Side-chain changes in a minibinder against a Spirosoma lectin domain

The target was a bulb-type lectin domain-containing protein from an unclassified Spirosoma.

Target sequence: MLLQKGAYSPNGRYQLALPSDGNLVLNSYRNGSRQVIWSSNTANRQVKYGRFQDDGNFVLYDVNDRAVWASNTDGRGAYLAIQNDGNVVIYDANDKAIWSTDTWER

Starting binder sequence: QPPPEIITEEQANNSYIILAGEFIIEASEDDTPEEREEWLRKNAPRMERISKKIRARLAARKAAAAQ

Modelled complex:
């Protein structure tokens, strides 16, 4: 279990982050400054934290521990990849993509 | 080009991979450039270890399909 402010792709160009307004974002630094290229659209919904759970679901929770947003990958999600190509993908145990931000940057 | 349905060995080698049950993210202020650099340095060993496991699985699958 890792508590984090966010996580980066290995090239440092892309960051999955949860700003204080509760909007889960994917930041790109491709052009030298931060640009939001994807979000959960959960700003100002009192989101406090997100969890990639043992059941494979990635869920954002509010201050009352109620789910506000989810990837809906419970039962299948095995790992999440923040990729150097700019995509963030949840894969199942057979390495098949089952959810993504759909944000590859060429 | 749309992403492949199955992760490639190259993608596995070039991704930060988080296993189900291993990630909690709390709402916080944005990282400084210095915090970003420190994160990358601190997490490099973990990235390689997990990526290696996935690449090995993909290689085994490829070898089996070539029979």

All structures and binding effects were computed rather than measured, and may be mistaken.

The Tyr16Trp/Gly21Lys variant was set against the starting design, and its predicted binding was far inferior. In the binder's first strand, tryptophan kept tyrosine's contacts with target Ile82 but lost target Ala7. In the following loop, lysine reached target Asp54 but gave up glycine's backbone hydrogen bond to target Gln53. Either larger residue may have fitted poorly.

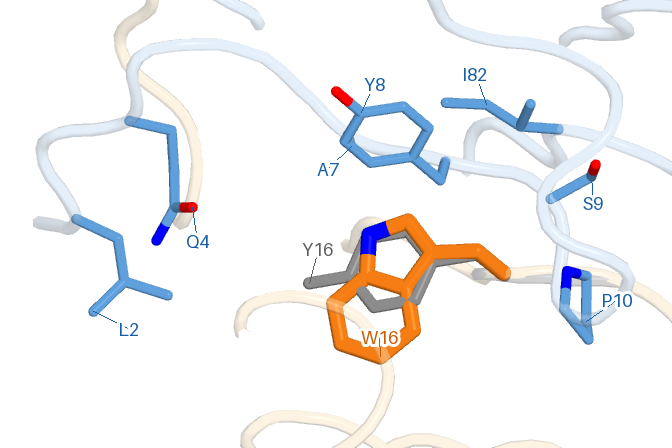
Tyr16Trp near target Ala7 and Ile82, with the old side chain gray, the new one orange and target residues blue. Each close-up shows one of several predicted models, with close polar atoms joined by dashes; the description keeps to bonds found in a majority of the models.

Ile17Leu, Ala27Ser and Lys42Glu together favored binding in the model. Leucine, an isomer of isoleucine, still rested against target Tyr79 and Ala81. Serine, in a loop, lost alanine's hold on target Leu18 and Lys48, while helical position 42 made no lasting contact with either charge. Elsewhere, binder Ile25 gained target Leu24 and binder Leu40 gained target Pro10, suggesting an indirect benefit. All three mutations were carried forward.

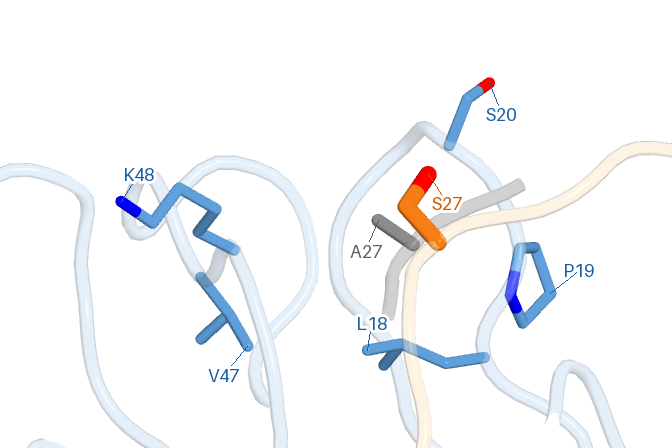
Ala27Ser beside target Leu18, Pro19, Ser20 and Lys48.

In the presence of Trp39Val and Ile54Glu, both in the binder's second helix, predicted binding appeared diminished. Tryptophan had covered target Ala7 and Tyr8 and hydrogen-bonded to the backbone of target Gly6; valine reached only Tyr8. Glutamate lost isoleucine's contact with target Tyr79. Both mutations removed nonpolar contact, a plausible reason for the decline.

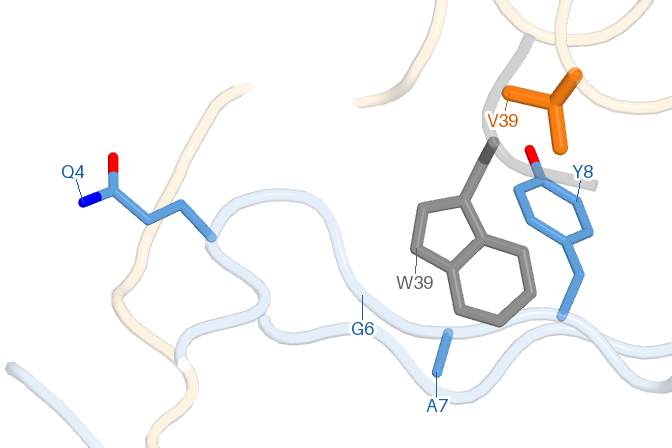
Trp39Val with target Gly6, Ala7 and Tyr8.

After Ile24Glu and Ser28Asp, the binder was predicted to hold the target more loosely than the best design so far. Glutamate, in the second strand, preserved the backbone pairing and formed a salt bridge with target Arg51, but placed a charge beside nonpolar target Met1 and Leu3. Aspartate, which normally cannot donate a side-chain hydrogen bond, lost serine's bond to the backbone of target Lys5. The new salt bridge apparently did not compensate.

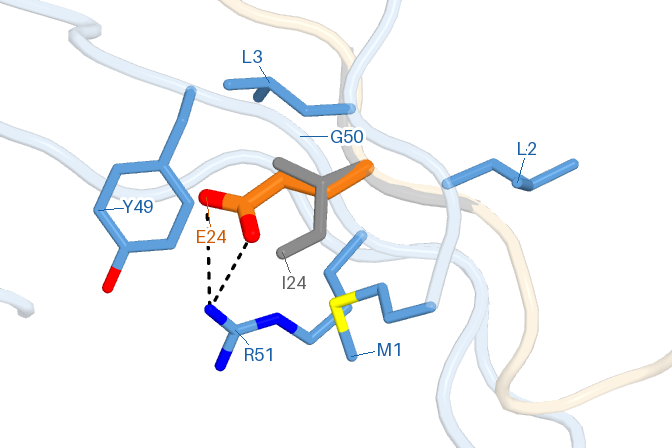
Ile24Glu among target Met1, Leu3, Tyr49 and Arg51.

The Ser15Leu and Asp30Trp mutations compromised predicted affinity. Leucine added target Ala81 to serine's contact with target Gln83. Tryptophan, in a loop, traded a salt bridge with target Arg34 for a broad surface against that residue and target Pro19, Val25 and Asn27. Both side chains touched more of the target, but binder Leu17 lost target Ala81 and binder Phe23 lost target Ala7, so the added bulk may have disturbed existing packing.

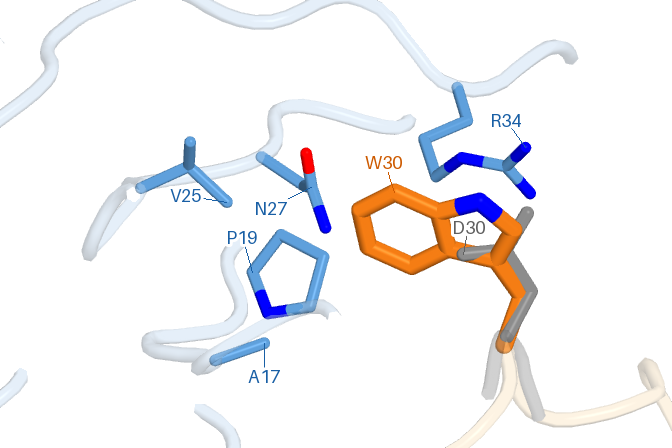
Asp30Trp with target Pro19, Val25, Asn27 and Arg34.

Compared with the best design so far, the Leu19Ala/Ala20Asp/Trp39Phe variant showed inferior predicted binding. Position 19 only grazed the target in either form, and aspartate lost alanine's contacts with target Phe52 and Ala78. Phenylalanine lay against target Gln4, Ala7 and Tyr8 but, lacking the indole NH, could not hydrogen-bond to target Gly6. The cost could not be assigned to any one mutation.

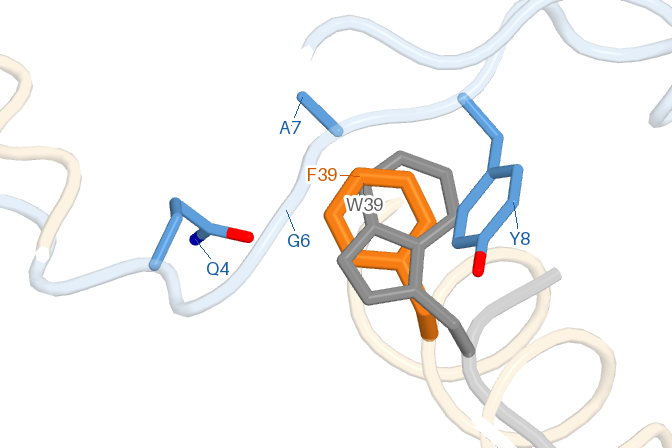
Trp39Phe with target Gln4, Gly6, Ala7 and Tyr8.

Ala20Asp combined with Ile50Ala favored predicted binding. Aspartate again left the target surface, binder Gly21 lost its backbone hydrogen bonds to the target, and helical position 50 had no stable contact before or after. However, binder Leu19 now met target Tyr79, and binder Glu22 formed a salt bridge with target Arg51, so a rearranged loop may explain the gain. Both mutations were retained, and the result suggested that Ala20Asp alone had not caused the preceding decline.

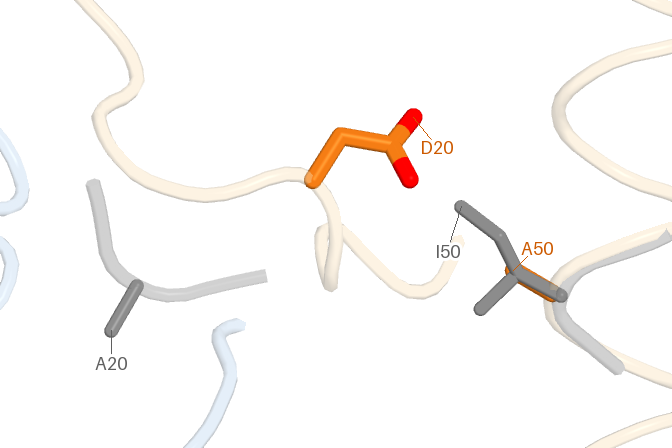
Ala20Asp and Ile50Ala, with the old binder laid onto the new pose and no target residue close enough to be drawn.

With Glu5Gln, Tyr16Met and Arg46Trp present, modelled binding appeared weaker. Glutamine kept the backbone bond to target Ala97 but lost glutamate's contact with the positively charged target Lys96. Methionine preserved tyrosine's contacts with target Ala7 and Ile82, whereas tryptophan lost arginine's contact with target Leu2. Either loss, or the missing aromatic ring at position 16, could have mattered.

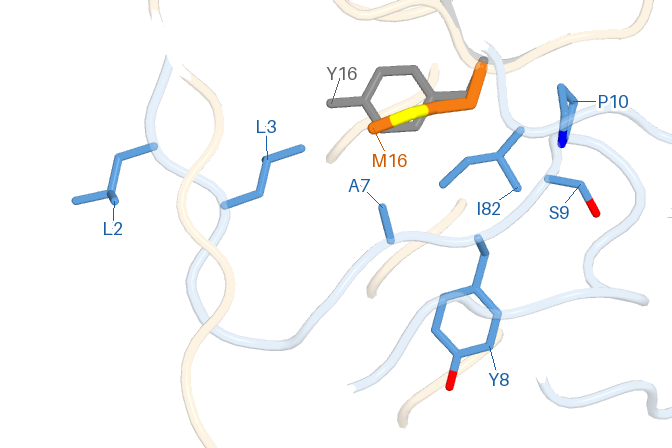
Tyr16Met near target Ala7 and Ile82.

After Ser28Asp and Asp31Gly, the modelled binder held the target far more loosely than the best design so far. Aspartate at position 28 again forfeited the hydrogen bond to the backbone of target Lys5, and glycine removed the one from binder Asp31 to target Tyr8. These polar side chains probably anchored their loop, which glycine may also have made more flexible.

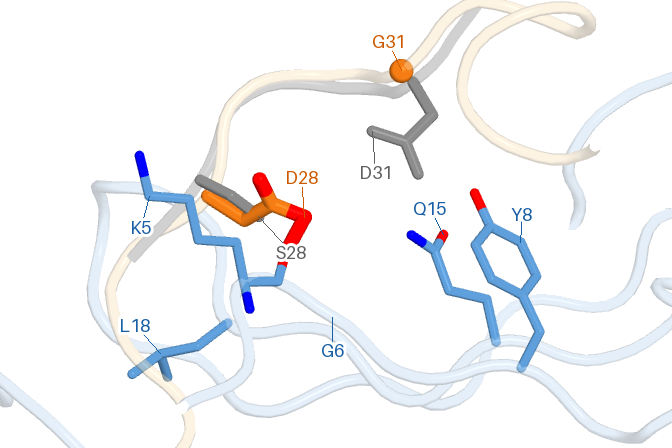
Ser28Asp and Asp31Gly near target Lys5, Tyr8 and Leu18.

The Pro2Lys and Glu42Lys mutations left predicted affinity essentially intact. Near the binder's N terminus, proline had leaned on target Trp104, which lysine only brushed. Position 42 remained out of contact, and the tolerated return to lysine suggested that its charge had contributed little to the earlier gain. Neither mutation was kept.

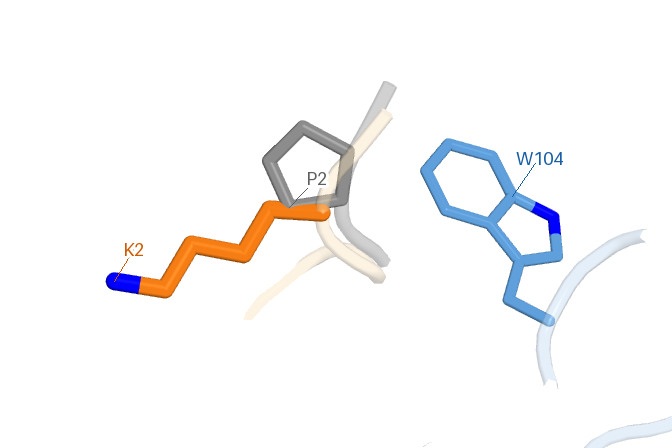
Pro2Lys beside target Trp104.

Set against the best design so far, the Arg36Ile/Leu40Ile variant was far inferior in predicted binding. Isoleucine at position 36 maintained arginine's contacts with target Tyr8 and Tyr29, but at position 40 it largely lost leucine's contacts with target Pro10 and Gly12. Branching close to the backbone may have suited this helix and surface poorly, although the contacts hardly explained so large a drop.

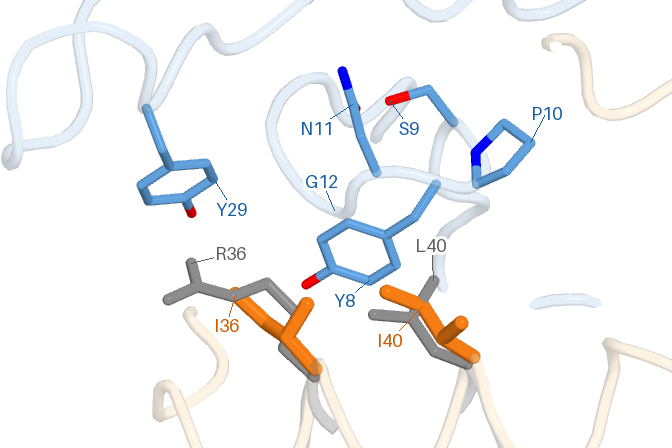
Arg36Ile and Leu40Ile near target Tyr8, Pro10, Gly12 and Tyr29.

Gln1His and Asp30Met had a neutral influence on computed binding and were not adopted. Both residues at position 1 merely skimmed target Trp104. Methionine replaced aspartate's salt bridge to target Arg34 with simple packing. That charge pair therefore seemed replaceable, and its loss was unlikely by itself to explain the Ser15Leu/Asp30Trp result.

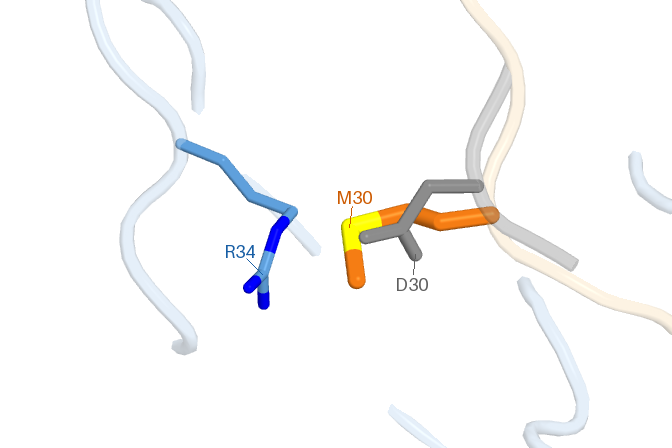
Asp30Met beside target Arg34.

In the presence of Ser15Thr, Phe23Trp and Ile24Asp, predicted binding appeared greatly diminished. Threonine loosened the contact with target Gln83. Tryptophan kept target Phe52 and reached target Leu16 and Phe58, but lost phenylalanine's contacts with target Leu2, Gln4, Ala7 and Leu80. Aspartate paired with target Arg51, while binder Glu22 lost that salt bridge and the backbone bonds to target Leu2 disappeared. A larger ring and a residue ill suited to strands may have distorted the pairing.

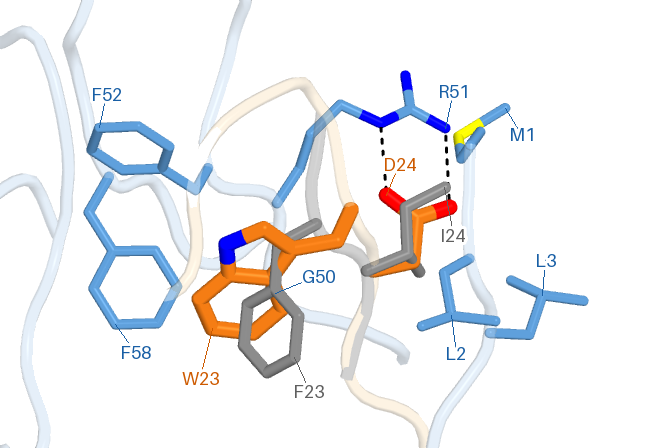
Phe23Trp and Ile24Asp near target Leu2, Arg51, Phe52 and Phe58.

Following Glu22Val and Trp39Thr, the binder was expected to grip the target much more loosely than the best design so far. Valine made a backbone bond to target Phe52 but lost all of glutamate's contacts, including the salt bridge to target Arg51. Threonine retained only target Tyr8. Binder Ile24 also lost its backbone bonds to target Leu2 and Gln4, suggesting that the second strand had slipped.

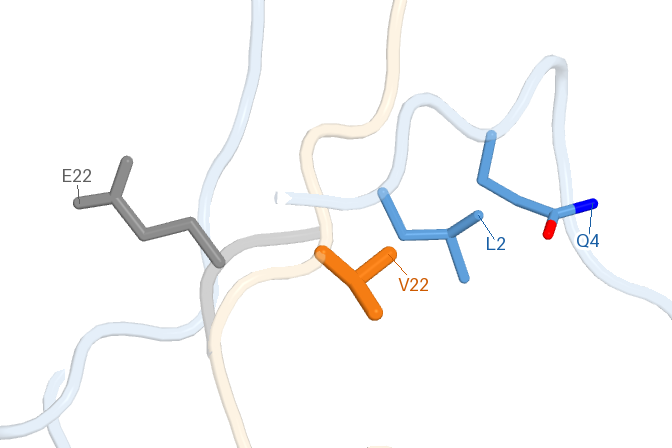
Glu22Val near target Leu2 and Gln4, with the old binder laid onto the new pose.

The Gln1Val, Ser15His and Leu19Glu mutations severely compromised predicted affinity. Valine settled against target Trp104, and histidine added contact with target Ala81 and a hydrogen bond to target Gln83. Glutamate, however, lost leucine's packing against target Tyr79, and binder Phe23 lost target Leu2 and Leu80. The new contacts were apparently outweighed, perhaps by the charge at position 19 or crowding at position 15.

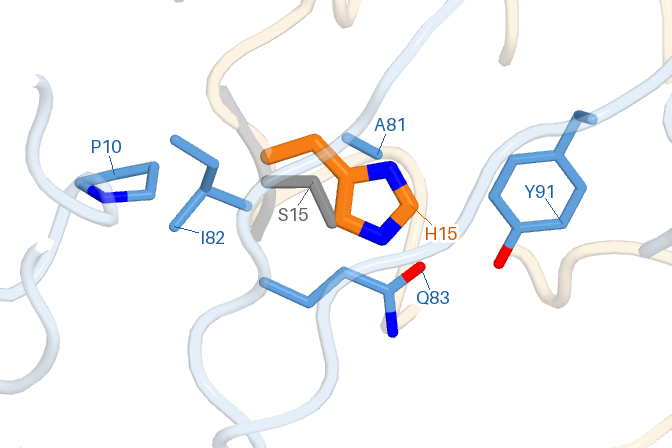
Ser15His with target Ala81 and Gln83.

The Ser15Ala/Ile25Pro/Ser27Ala variant proved inferior to the best design so far in modelled binding. Alanine at position 15 still met target Gln83. Binder Ile25 had nestled among target Leu16, Ala17, Leu24 and Phe58 and paired with the backbone of target Gly50; proline, which has no backbone NH, kept none of this. Position 27, previously scarcely in contact, now met target Gly6, Tyr8 and Gln15, suggesting that proline had rerouted the chain.

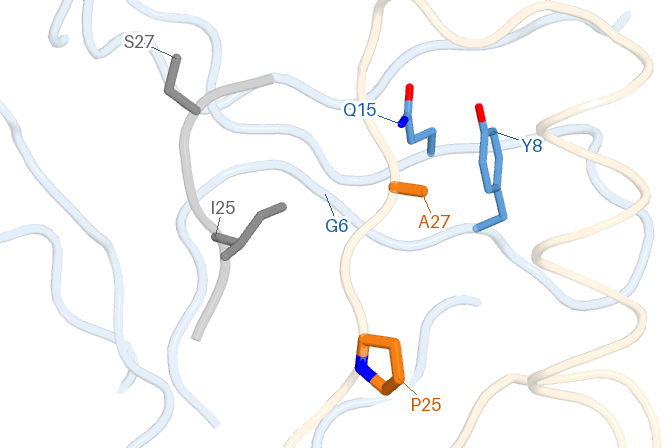
Ile25Pro and Ser27Ala near target Gly6, Tyr8 and Gln15, with the old binder laid onto the new pose.

Glu5Pro and Ile6Val, in the binder's N-terminal loop, disfavored predicted binding. Valine kept isoleucine's contacts with target Asp95 and Lys96. Proline preserved the backbone bond to target Ala97 but, like glutamine before it, lost target Lys96. The repetition hinted that an acidic side chain suited this position.

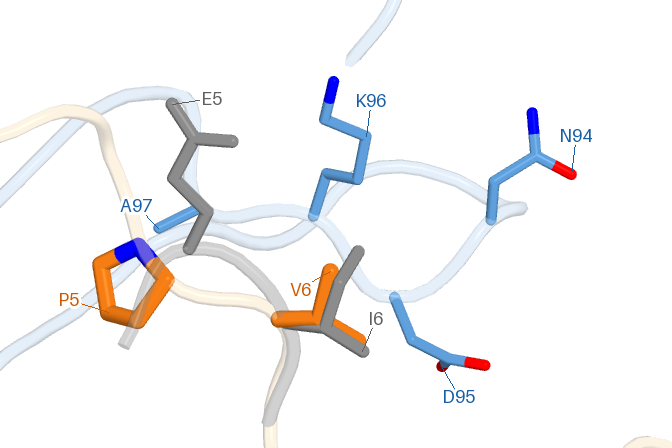
Glu5Pro and Ile6Val beside target Asp95, Lys96 and Ala97.

With Gln1Pro and Leu17Phe, computed binding appeared reduced. Position 1 stayed at the fringe of target Trp104, and phenylalanine met target Tyr79 and Ala81 as leucine had. Binder Ile6 lost target Asp95 and binder Asn14 lost a hydrogen bond to target Asn84, but the mutated residues' own contacts did not explain the decline.

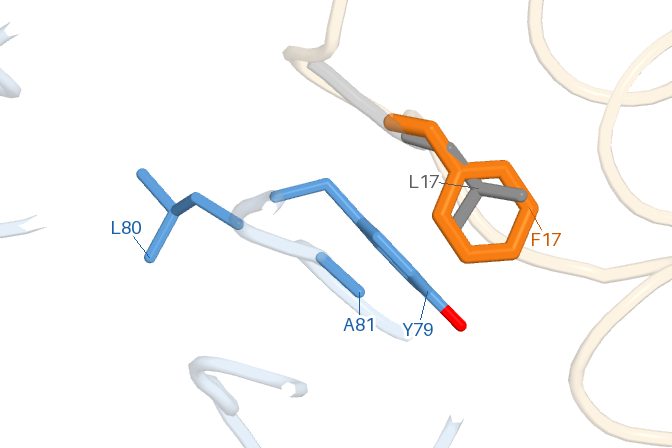
Leu17Phe with target Tyr79, Leu80 and Ala81.

The best design overall carried Ile17Leu, Ala20Asp, Ala27Ser, Lys42Glu and Ile50Ala. It was predicted to bind far better than the starting design, with a confidently modelled interface.

Final binder sequence: QPPPEIITEEQANNSYLILDGEFIIESSEDDTPEEREEWLRENAPRMERASKKIRARLAARKAAAAQ

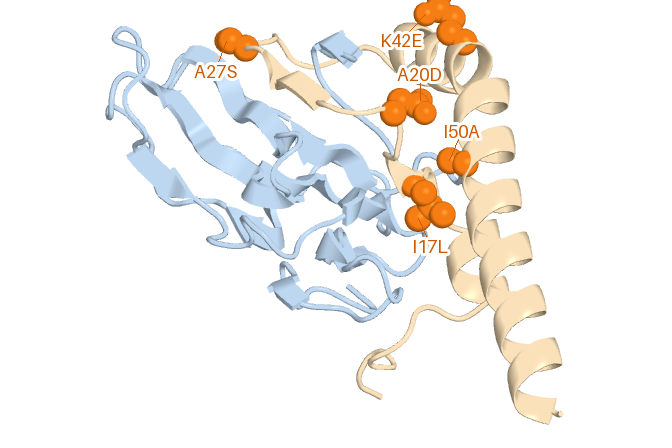
The final complex, with the target pale blue, the binder pale orange and side chains that differ from the start as orange spheres.

Because mutations were always combined, individual preferences remained inferences. The predictions favored two binder strands paired with the target's backbone. The first carried a small Ser15, an aromatic Tyr16 and aliphatic Leu17 and Ile18 along target Tyr79 to Gln83, with Leu19 following. The second carried hydrophobic Phe23, Ile24 and Ile25 between the target's N-terminal residues and its Tyr49 to Phe52 segment. Around these, the models favored acidic binder Glu5 and Glu22 near target Lys96 and Arg51, hydrogen bonds from binder Ser28 and Asp31, and binder Trp39 and Leu40 over target Gly6 to Gly12. Binder positions 1, 2, 30 and 42 tolerated some substitutions. The predictions argued against acidic residues at binder positions 19, 24 and 28, proline in the second strand, smaller replacements for Trp39, and extra bulk on the strands, even where it created new contacts.